Reading a nanobody interface one substitution at a time

The residue that stands out on this target is an arginine at the end of a helix, where the chain turns into a loop. Other charged residues lie around it, and a nonpolar patch lies along a neighbouring helix. The target is the NTF2 fold immunity protein domain-containing protein from Marinomonas primoryensis, and the binder is a nanobody.

Target sequence: MPKEEQHITRKMQYYLFQGIYSEYEEKTKELTTKADVCKKYLGGNKIHWNALPENVKEVLIDLTYRGDYTGSDDTRGNTRKVIVPSVYKDQQEGLKGDRSDFYRVMKNERLWKIKFGIDDNLHEKRTEKLE

Starting nanobody, the first template: QVQLVESGGGLVQAGDSLRLSCAASGRWSGFNIMGWFRQAPGKERERVASINTILEKIDYADSVKGRFTISRDNAKRTLYLQMNTLKPEDTAVYYCAALYRGRRIYWGQGTQVTVSS

Structure prediction before any mutation:
Amino acid sequence: MPKEEQHITRKMQYYLFQGIYSEYEEKTKELTTKADVCKKYLGGNKIHWNALPENVKEVLIDLTYRGDYTGSDDTRGNTRKVIVPSVYKDQQEGLKGDRSDFYRVMKNERLWKIKFGIDDNLHEKRTEKLE
Amino acid sequence: QVQLVESGGGLVQAGDSLRLSCAASGRWSGFNIMGWFRQAPGKERERVASINTILEKIDYADSVKGRFTISRDNAKRTLYLQMNTLKPEDTAVYYCAALYRGRRIYWGQGTQVTVSS
């Protein structure tokens, strides 16, 4: 694509990105805490969304916005299968920051870059946000 | 890599219908927004319709609302635009576009729609 079309591409990105943060938060809450999700990944145990640390919510929301917070139907792999249990464990055990299981999952470069095929700087930025 | 190929354009008369198709090759998963854009001569490219695949929401430009319908078929890896009650002001090159993981936009080559009065 010529450089002139990069400016048009940025304008089109603006038009495409007009979802609001609250809609992505609500979707992320559903993908993390609805009864079917808890049954599937936690044996019926529950995550309490409002009690999650804000940085954890922000990382989960970014995963949702980018389409990286996947279920079993995604051909790239089921990222919620590793993420949801790690968030639950952290909530039950009071683990935060770089001591959390969610941080360990997000820091695992082999998991993200090789298993899920997500090889970009968003993985590293997400990990930094959890510190 | 992804290629998007539009088809279904043509010359029609006001009041007619057309259905545009956009077939994807290479990749289909990971597109968080898909849409149709159009560009008339001397004008900027504008959004016509879009699907947010994450939020499961569809959005239309006011000028086409009620006349155009966007849809997709995941099994066929195809995005559609059903255009009813076409008007001369709908004359444009129509492009499909897809946003991959909130970072890269892929564009089709475009298909001409011409609506004569």
């Amino acid at each position: 694509m010529p450089k002139e079309e990069q400016h048009i591409t940025r304008k089109m990105q603006y038009y495409l990105f007009q979802g609001i943060y609250s809609e992505y938060e609500e979707k992320t809450k559903e993908l993390t805490t609805k009864a079917d999700v808890c049954k599937k990944y936690l044996g019926g145990n529950k995550i309490h969304w409002n009690a999650l640390p804000e940085n954890v919510k922000e990382v989960l929301i970014d995963l949702t916005y980018r389409g990286d917070y996947t279920g079993s139907d995604d051909t790239r792999g089921n990222t919620r299968k590793v993420i949801v249990p790690s968030v639950y464990k952290d909530q039950q055990e009071g683990l935060k920051g770089d001591r959390s299981d969610f941080y360990r999952v997000m820091k695992n470069e082999r998991l993200w870059k090789i298993k899920f095929g997500i090889d970009d700087n968003l993985h590293e930025k997400r990990t930094e946000k959890l510190e | 890599q992804v290629q998007l190929v539009e088809s279904g354009g043509g010359l029609v008369q006001a009041g007619d219908s057309l259905r545009l198709s956009c077939a994807a090759s290479g990749r289909w998963s990971g597109f968080n927004i898909m849409g149709w854009f159009r560009q008339a001569p001397g004008k900027e490219r504008e959004r016509v319709a879009s699907i947010n695949t994450i939020l499961e929401k569809i959005d239309y430009a006011d000028s086409v609302k009620g006349r155009f319908t966007i849809s997709r078929d995941n099994a066929k890896r195809t995005l559609y635009l059903q255009m009813n009650t076409l008007k001369p002001e709908d004359t444009a090159v129509y492009y499909c576009a897809a946003l991959y993981r909130g970072r890269r936009i892929y564009w089709g080559q475009g298909t001409q729609v011409t609506v004569s009065s």

The arginine is the target's R66. Near it are the target's acidic D68 and D120 and its basic R76, while M12, L16 and F17 supply the nonpolar patch. Both chains are numbered sequentially, without an antibody scheme. The structures are computed, and every effect on binding described here is a prediction drawn from those models, not a measurement. Each mutant is compared with the template, the best design so far.

1. What happens when L55F in CDR2 is combined with R101Y in CDR3? In the template, L55 packs against the target's E23 and Y24. R101 forms salt bridges with the target's D68 and D120 and packs on I118, though it also lies near the like-charged R76 and R126. The double mutant is expected to hurt binding badly, so the template stands. The model does not place either new side chain reliably. One likely factor is that tyrosine lacks the positive charge that pairs with D68 and D120, but the share owed to L55F is unknown.

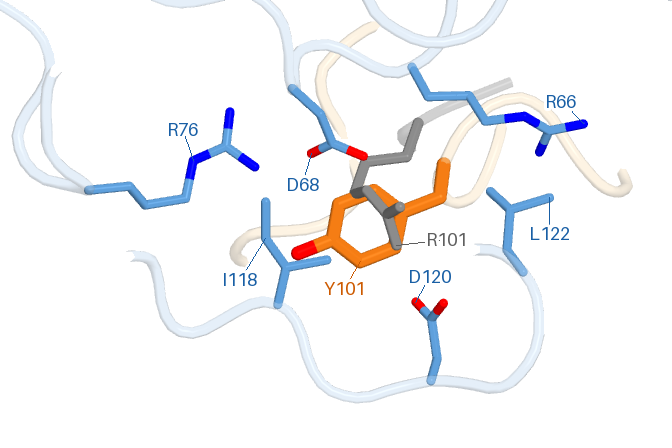
Close-up of R101Y, with the old side chain in gray, the new one in orange and target residues including D68, R76 and D120 in blue. Only one of the repeated predictions is pictured each time, with dashes for its possible hydrogen bonds; only those that persist from model to model count as bonds in the text.

2. What does a single added methyl group do in CDR1? The substitution is G30A, at a position where the glycine only grazes the target's R76. Binding is expected to stay about the same, and the template is kept. A30 lightly touches R66 and G67 instead. Nearby, the binder's N32 gains a hydrogen bond to the backbone of R66, while R101 loses its packing on I118 and no longer sits close to R76. These small changes may roughly cancel.

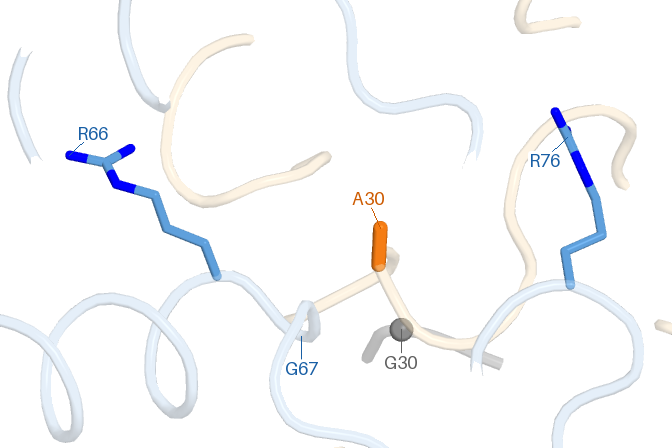
Close-up of G30A near the target's R66, G67 and R76.

3. How does the template respond to L55G together with R101H? The leucine's packing on E23 and Y24 is at stake, as are the arginine's salt bridges with D68 and D120. This mutant is predicted to diminish binding, and it is set aside. Neither replacement has a position clear enough to list its contacts. Histidine is less dependably charged than arginine, and glycine has no side chain to pack, so either substitution could contribute.

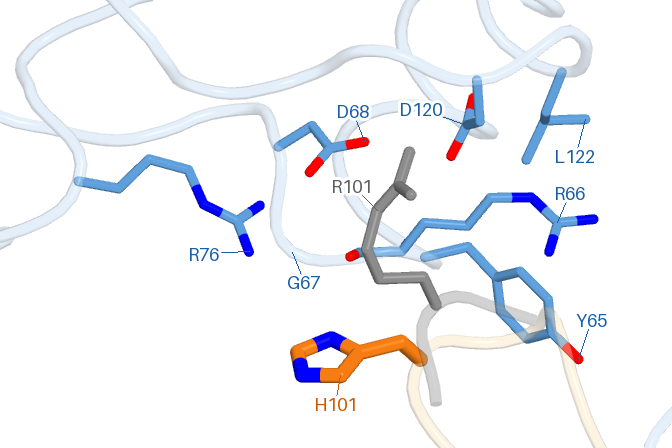
Close-up of R101H, with target residues including R66, D68 and D120.

4. What if two polar asparagines give way to larger, less polar residues, N32W in CDR1 and N52M in CDR2? N32 hydrogen-bonds to the backbone of the target's Y65, and N52 hydrogen-bonds to the target's Y24. Together the substitutions are expected to hurt binding badly, and the template is unchanged. The new contacts cannot be read with confidence. Methionine's side chain cannot replace the hydrogen bond to Y24, and tryptophan is much bulkier than asparagine; the pair does not show which matters more.

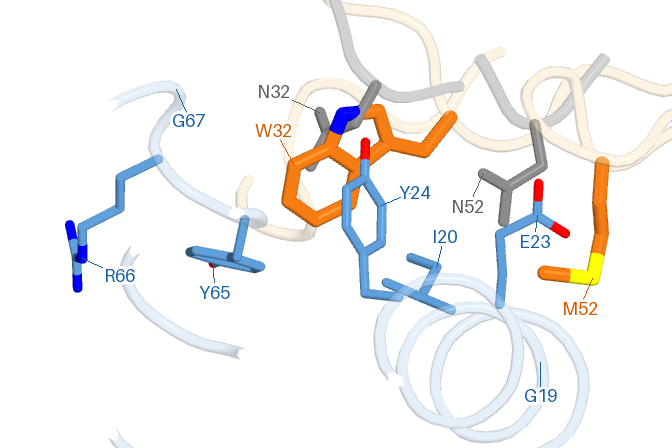
Close-up of N32W and N52M, with target residues including Y24, Y65 and R66.

5. What is the effect of L55G in CDR2 joined with G102Q in CDR3? L55 packs on E23 and Y24, while the backbone of G102 hydrogen-bonds to the target's R66. The prediction is a large loss of binding, so neither substitution is carried forward. The modelled positions of G55 and Q102 are too uncertain to interpret. A side chain at 102 might crowd the backbone contact with R66, but the lost leucine could equally be responsible.

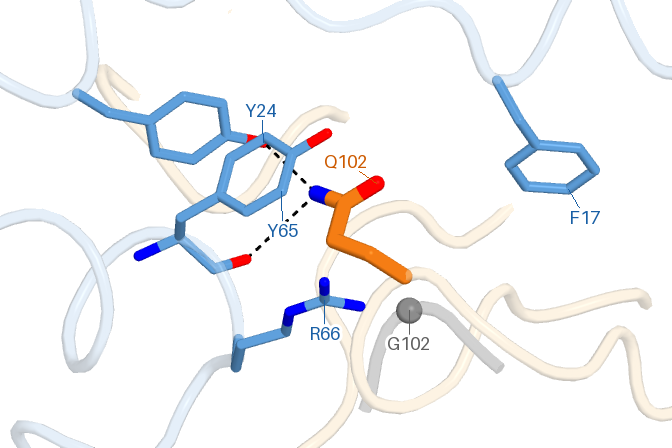
Close-up of G102Q, with the target's F17, Y24, Y65 and R66.

6. How does the interface adjust to N32H in CDR1 and I54Q in CDR2? N32 hydrogen-bonds to the backbone of Y65, and I54 packs on the target's Y24 and T64. Binding is expected to hold about level, and the template remains. H32 now packs on G67, while Q54 makes only light contact with K27, T64 and G67. Elsewhere F37 gains packing on F17 and L99 on Q13, but I33 loses L16, R101 loses I118, and E44 loses its salt bridge with K11. This mixture does not clearly explain the level result.

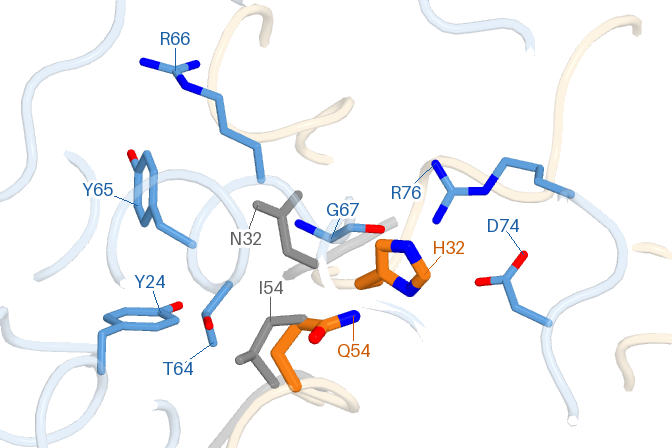
Close-up of I54Q and N32H, with target residues including Y24, T64 and G67.

7. What follows from L55P in CDR2 and I105T in CDR3? Two nonpolar contacts are involved: L55 with E23 and Y24, and I105 with the target's L16. The double mutant is predicted to diminish binding greatly, and the template stays in place. No trustworthy arrangement emerges for P55 or T105. Threonine is smaller and more polar than isoleucine, which may suit L16 less well, though the proline could account for the loss instead.

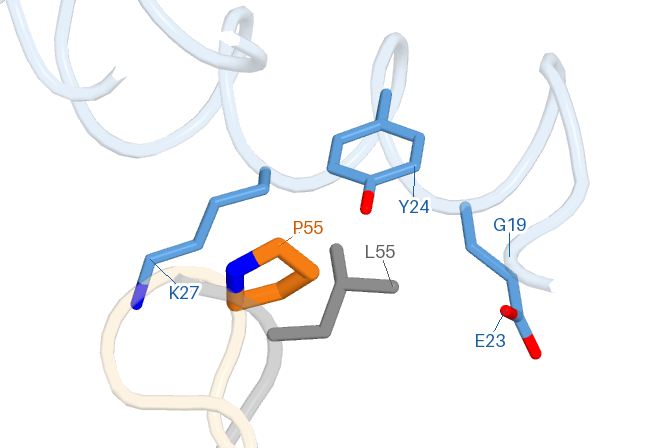
Close-up of L55P laid onto the earlier design's pose, with the target's G19, E23, Y24 and K27.

8. What does G102W do on its own? The glycine sits in CDR3, where its backbone hydrogen-bonds to R66. The substitution is expected to hurt, and the template keeps its glycine. Where the tryptophan settles is unclear. Because nothing else changes, the predicted loss belongs to this position. A plausible reason is that so large a side chain leaves too little room for the backbone to stay close to R66.

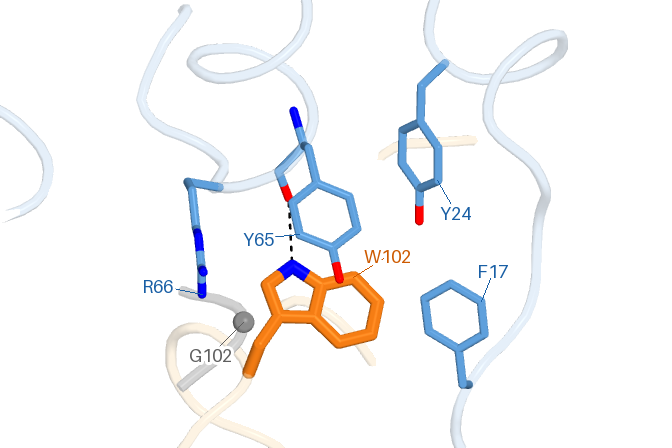
Close-up of G102W, with the target's F17, Y24, Y65 and R66.

9. Can two nonpolar contacts tolerate a change of shape, with I33L in CDR1 and L55Y in CDR2? I33 packs on the target's L16 and F17, and L55 on E23 and Y24. The mutant is predicted to diminish binding, leaving the template as it was. The model is unsure of both new side chains. Tyrosine is larger and more polar than leucine, so a poorer fit there is possible, but I33L cannot be ruled out as the cause.

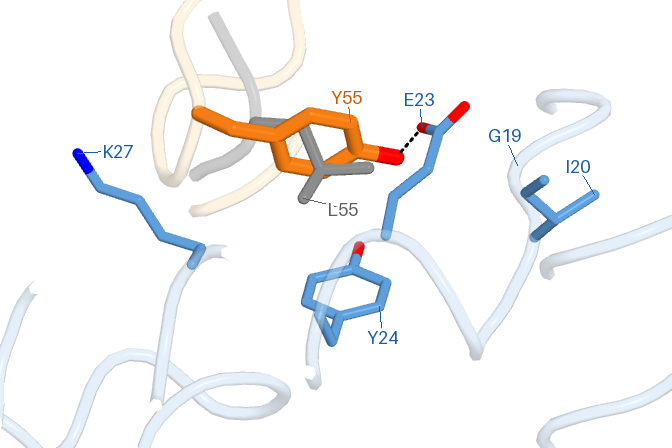
Close-up of L55Y, with target residues including E23, Y24 and K27.

10. What happens when M34L in CDR1 accompanies a charge reversal in CDR3, R103E? M34 has no steady contact with the target. R103 forms a salt bridge with D120, hydrogen-bonds to N121 and packs on L122, but lies close to the like-charged R66. The double mutant is predicted to boost binding, and both substitutions enter the template. E103 now packs on R66 and forms a salt bridge with it; L34 still has no steady target contact. Replacing repulsion with attraction at R66 is a likely reason, although M34L has not been tested separately.

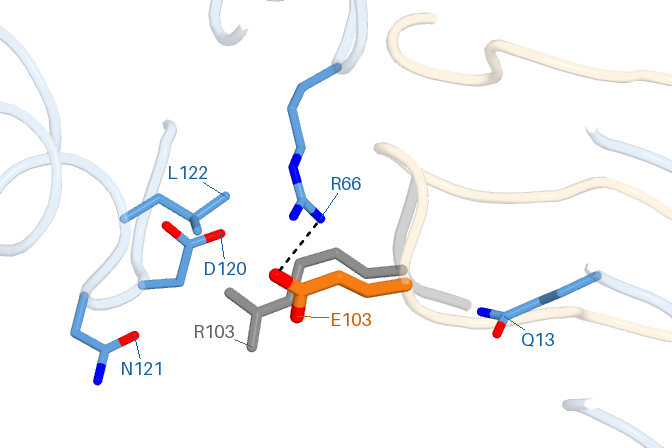
Close-up of R103E, with target residues including R66, D120 and L122.

11. What do two changes to leucine do, F31L in CDR1 and I105L in CDR3? F31 makes no steady contact with the target, and in the current template I105 only brushes M12 and L16. Together they are expected to help, and both are carried forward. L105 packs on M12 and L16, while L31 still lacks a steady contact. N32 also gains a hydrogen bond to the backbone of R66, I33 gains packing on F17, and the backbone of G102 gains a hydrogen bond to Y65. Better nonpolar contact at 105 may contribute, but the pair does not isolate it.

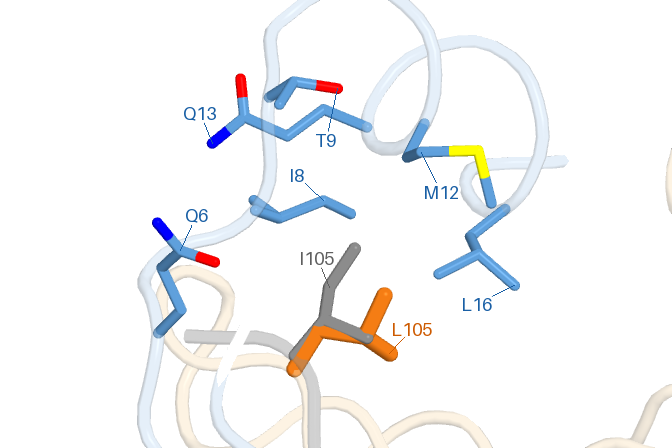
Close-up of I105L, with target residues including M12, Q13 and L16.

12. What does N32T change by itself? In the updated template, N32 hydrogen-bonds to the backbone of R66. The substitution is predicted to boost binding, and T32 joins the template. The threonine packs on R66 in place of the hydrogen bond, while E103 no longer packs there. As the only substitution, N32T can take the credit. Threonine is compact and partly nonpolar, which may suit packing beside R66.

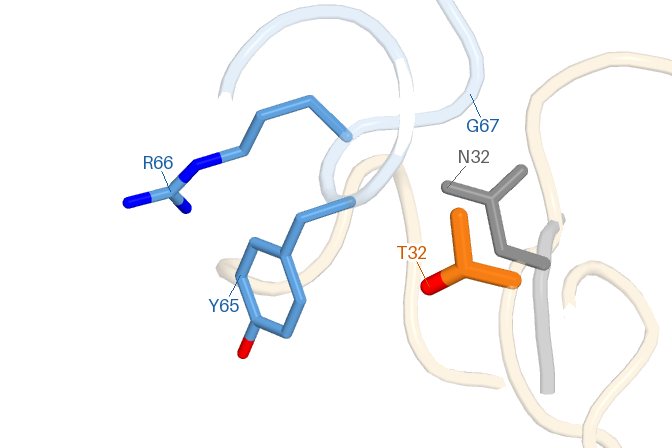
Close-up of N32T, with the target's Y65, R66 and G67.

13. How does the template take S29D in CDR1 with L105I in CDR3? S29 hydrogen-bonds to the target's T75 and packs on R76; L105 packs on L16. Binding is expected to remain about the same, so S29 and L105 are retained. D29 keeps T75, adds a hydrogen bond to its backbone and packs on D74 and R76, but sits near the like charge of D74. I105 packs on Q6 and F17. The pose shifts: F37 gains F17 but loses M12, R45 also loses M12, and I33 loses L16. The added contact and the charge clash at 29 may offset each other.

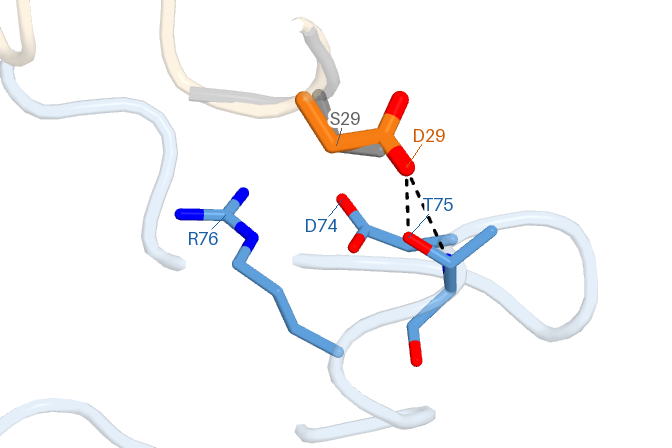
Close-up of S29D, with the target's D74, T75 and R76.

14. What if acidic side chains replace I33 in CDR1 and N52 in CDR2, as I33E and N52D? I33 packs on L16, and N52 hydrogen-bonds to Y24. The mutant is expected to hurt, and the template is retained. E33 hydrogen-bonds to Q13 and Y24 and packs on Q13 and F17; D52 keeps its hydrogen bond to Y24 and packs there too. But the pose shifts, costing T32 its packing on R66 and both F37 and R45 theirs on M12, while F37 gains F17, R45 gains P2 and L99 gains I8. A charge at 33, beside nonpolar residues, is a likely burden, though N52D may share in the effect.

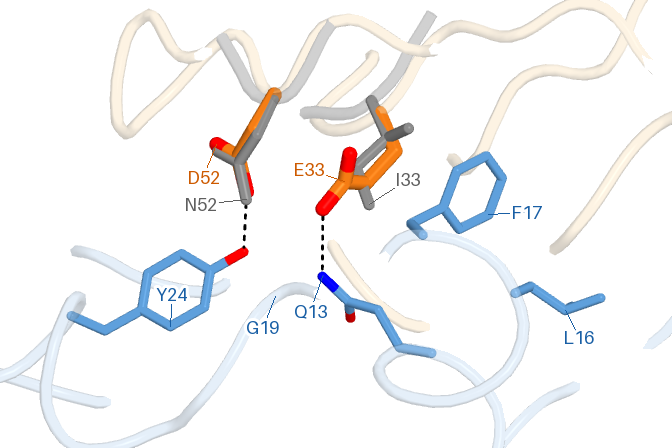
Close-up of I33E and N52D, with target residues including Q13, F17 and Y24.

15. What is lost or gained with I54S and D59V, both in CDR2? I54 packs on Y24 and T64, while D59 just grazes the target's Q18. Binding is predicted to diminish, and neither substitution is kept. S54 hydrogen-bonds to the backbone of T64, and V59 has no steady contact. R45 also loses M12, and R47 loses Y15. Serine's small size may leave too little packing at 54, but D59V is not separated from it.

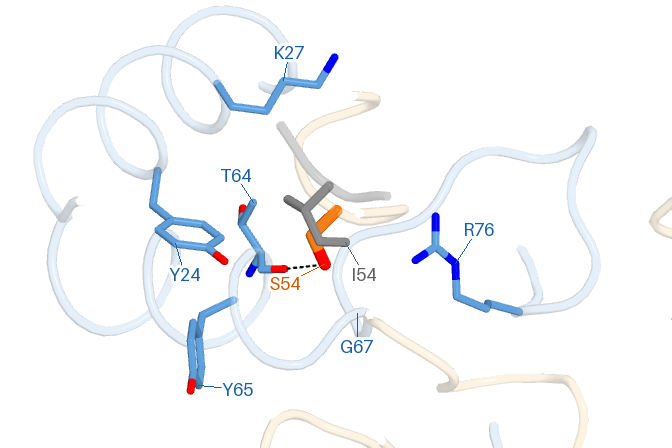
Close-up of I54S, with target residues including Y24, T64 and Y65.

16. What does G30V in CDR1 do alongside D59G in CDR2? G30 lightly touches R76, and D59 lightly touches Q18. Binding is expected to be essentially unchanged, and the template stands. V30 packs on R76, while G59 has no steady contact. The pose shifts: I33 trades L16 for Q13, F37 trades M12 for F17, L99 gains I8, and S29 loses R76. The valine's extra packing may be offset by these losses.

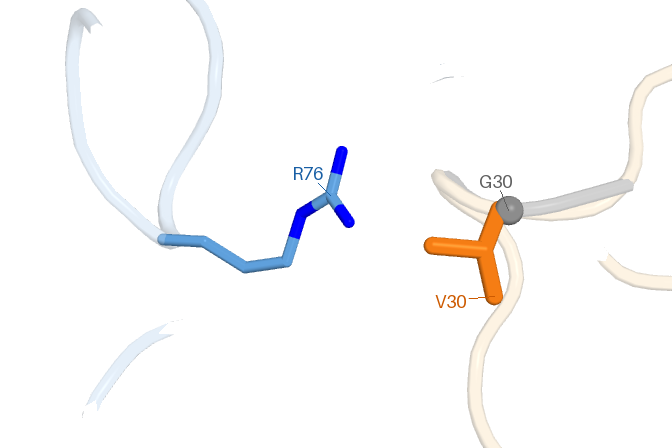
Close-up of G30V beside the target's R76.

The overall best is the template formed at the twelfth mutant, which carries F31L, N32T, M34L, R103E and I105L. It is predicted to bind far better than the starting design, and the model is moderately confident in its interface.

Final sequence: QVQLVESGGGLVQAGDSLRLSCAASGRWSGLTILGWFRQAPGKERERVASINTILEKIDYADSVKGRFTISRDNAKRTLYLQMNTLKPEDTAVYYCAALYRGERLYWGQGTQVTVSS

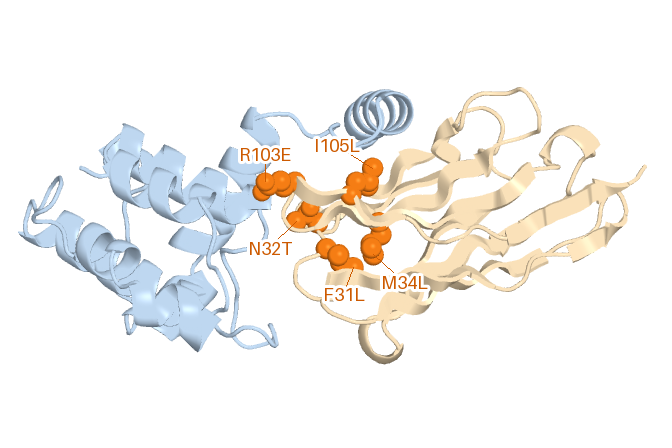
The whole final complex, with the target in pale blue, the binder in pale orange and the side chains that differ from the start as orange spheres.

What does this target want from a binder? Around R66, the predictions favor an acidic side chain at 103, a compact threonine at 32 and glycine at 102, whose backbone hydrogen-bonds to R66 and Y65. The evidence is clearest for N32T and against G102W, each tested alone; R103E came with M34L. Arginine at 101 appears worth keeping for D68 and D120, although its replacements always came with a change at 55.

Against M12, L16 and F17, nonpolar side chains are favored at 33 and 105. Leucine at 105 belongs to the best design, but its edge over isoleucine is unproven. In CDR2, leucine at 55 looks valuable beside E23 and Y24, since every mutant that replaced it is predicted to be worse, but none tested it alone. Asparagine at 52 supplies a hydrogen bond to Y24. Isoleucine at 54 is a sensible default, though glutamine appeared in a mutant predicted to be level. Positions 30 and 29 seem more tolerant.

The binder's E44, E56 and K57 form modelled salt bridges with the target's K11, K27 and E23. They were never substituted, so their importance is untested. The predictions advise against a positive charge at 103, bulk at 102 and a negative charge at 33, the last with some doubt because N52D came with it.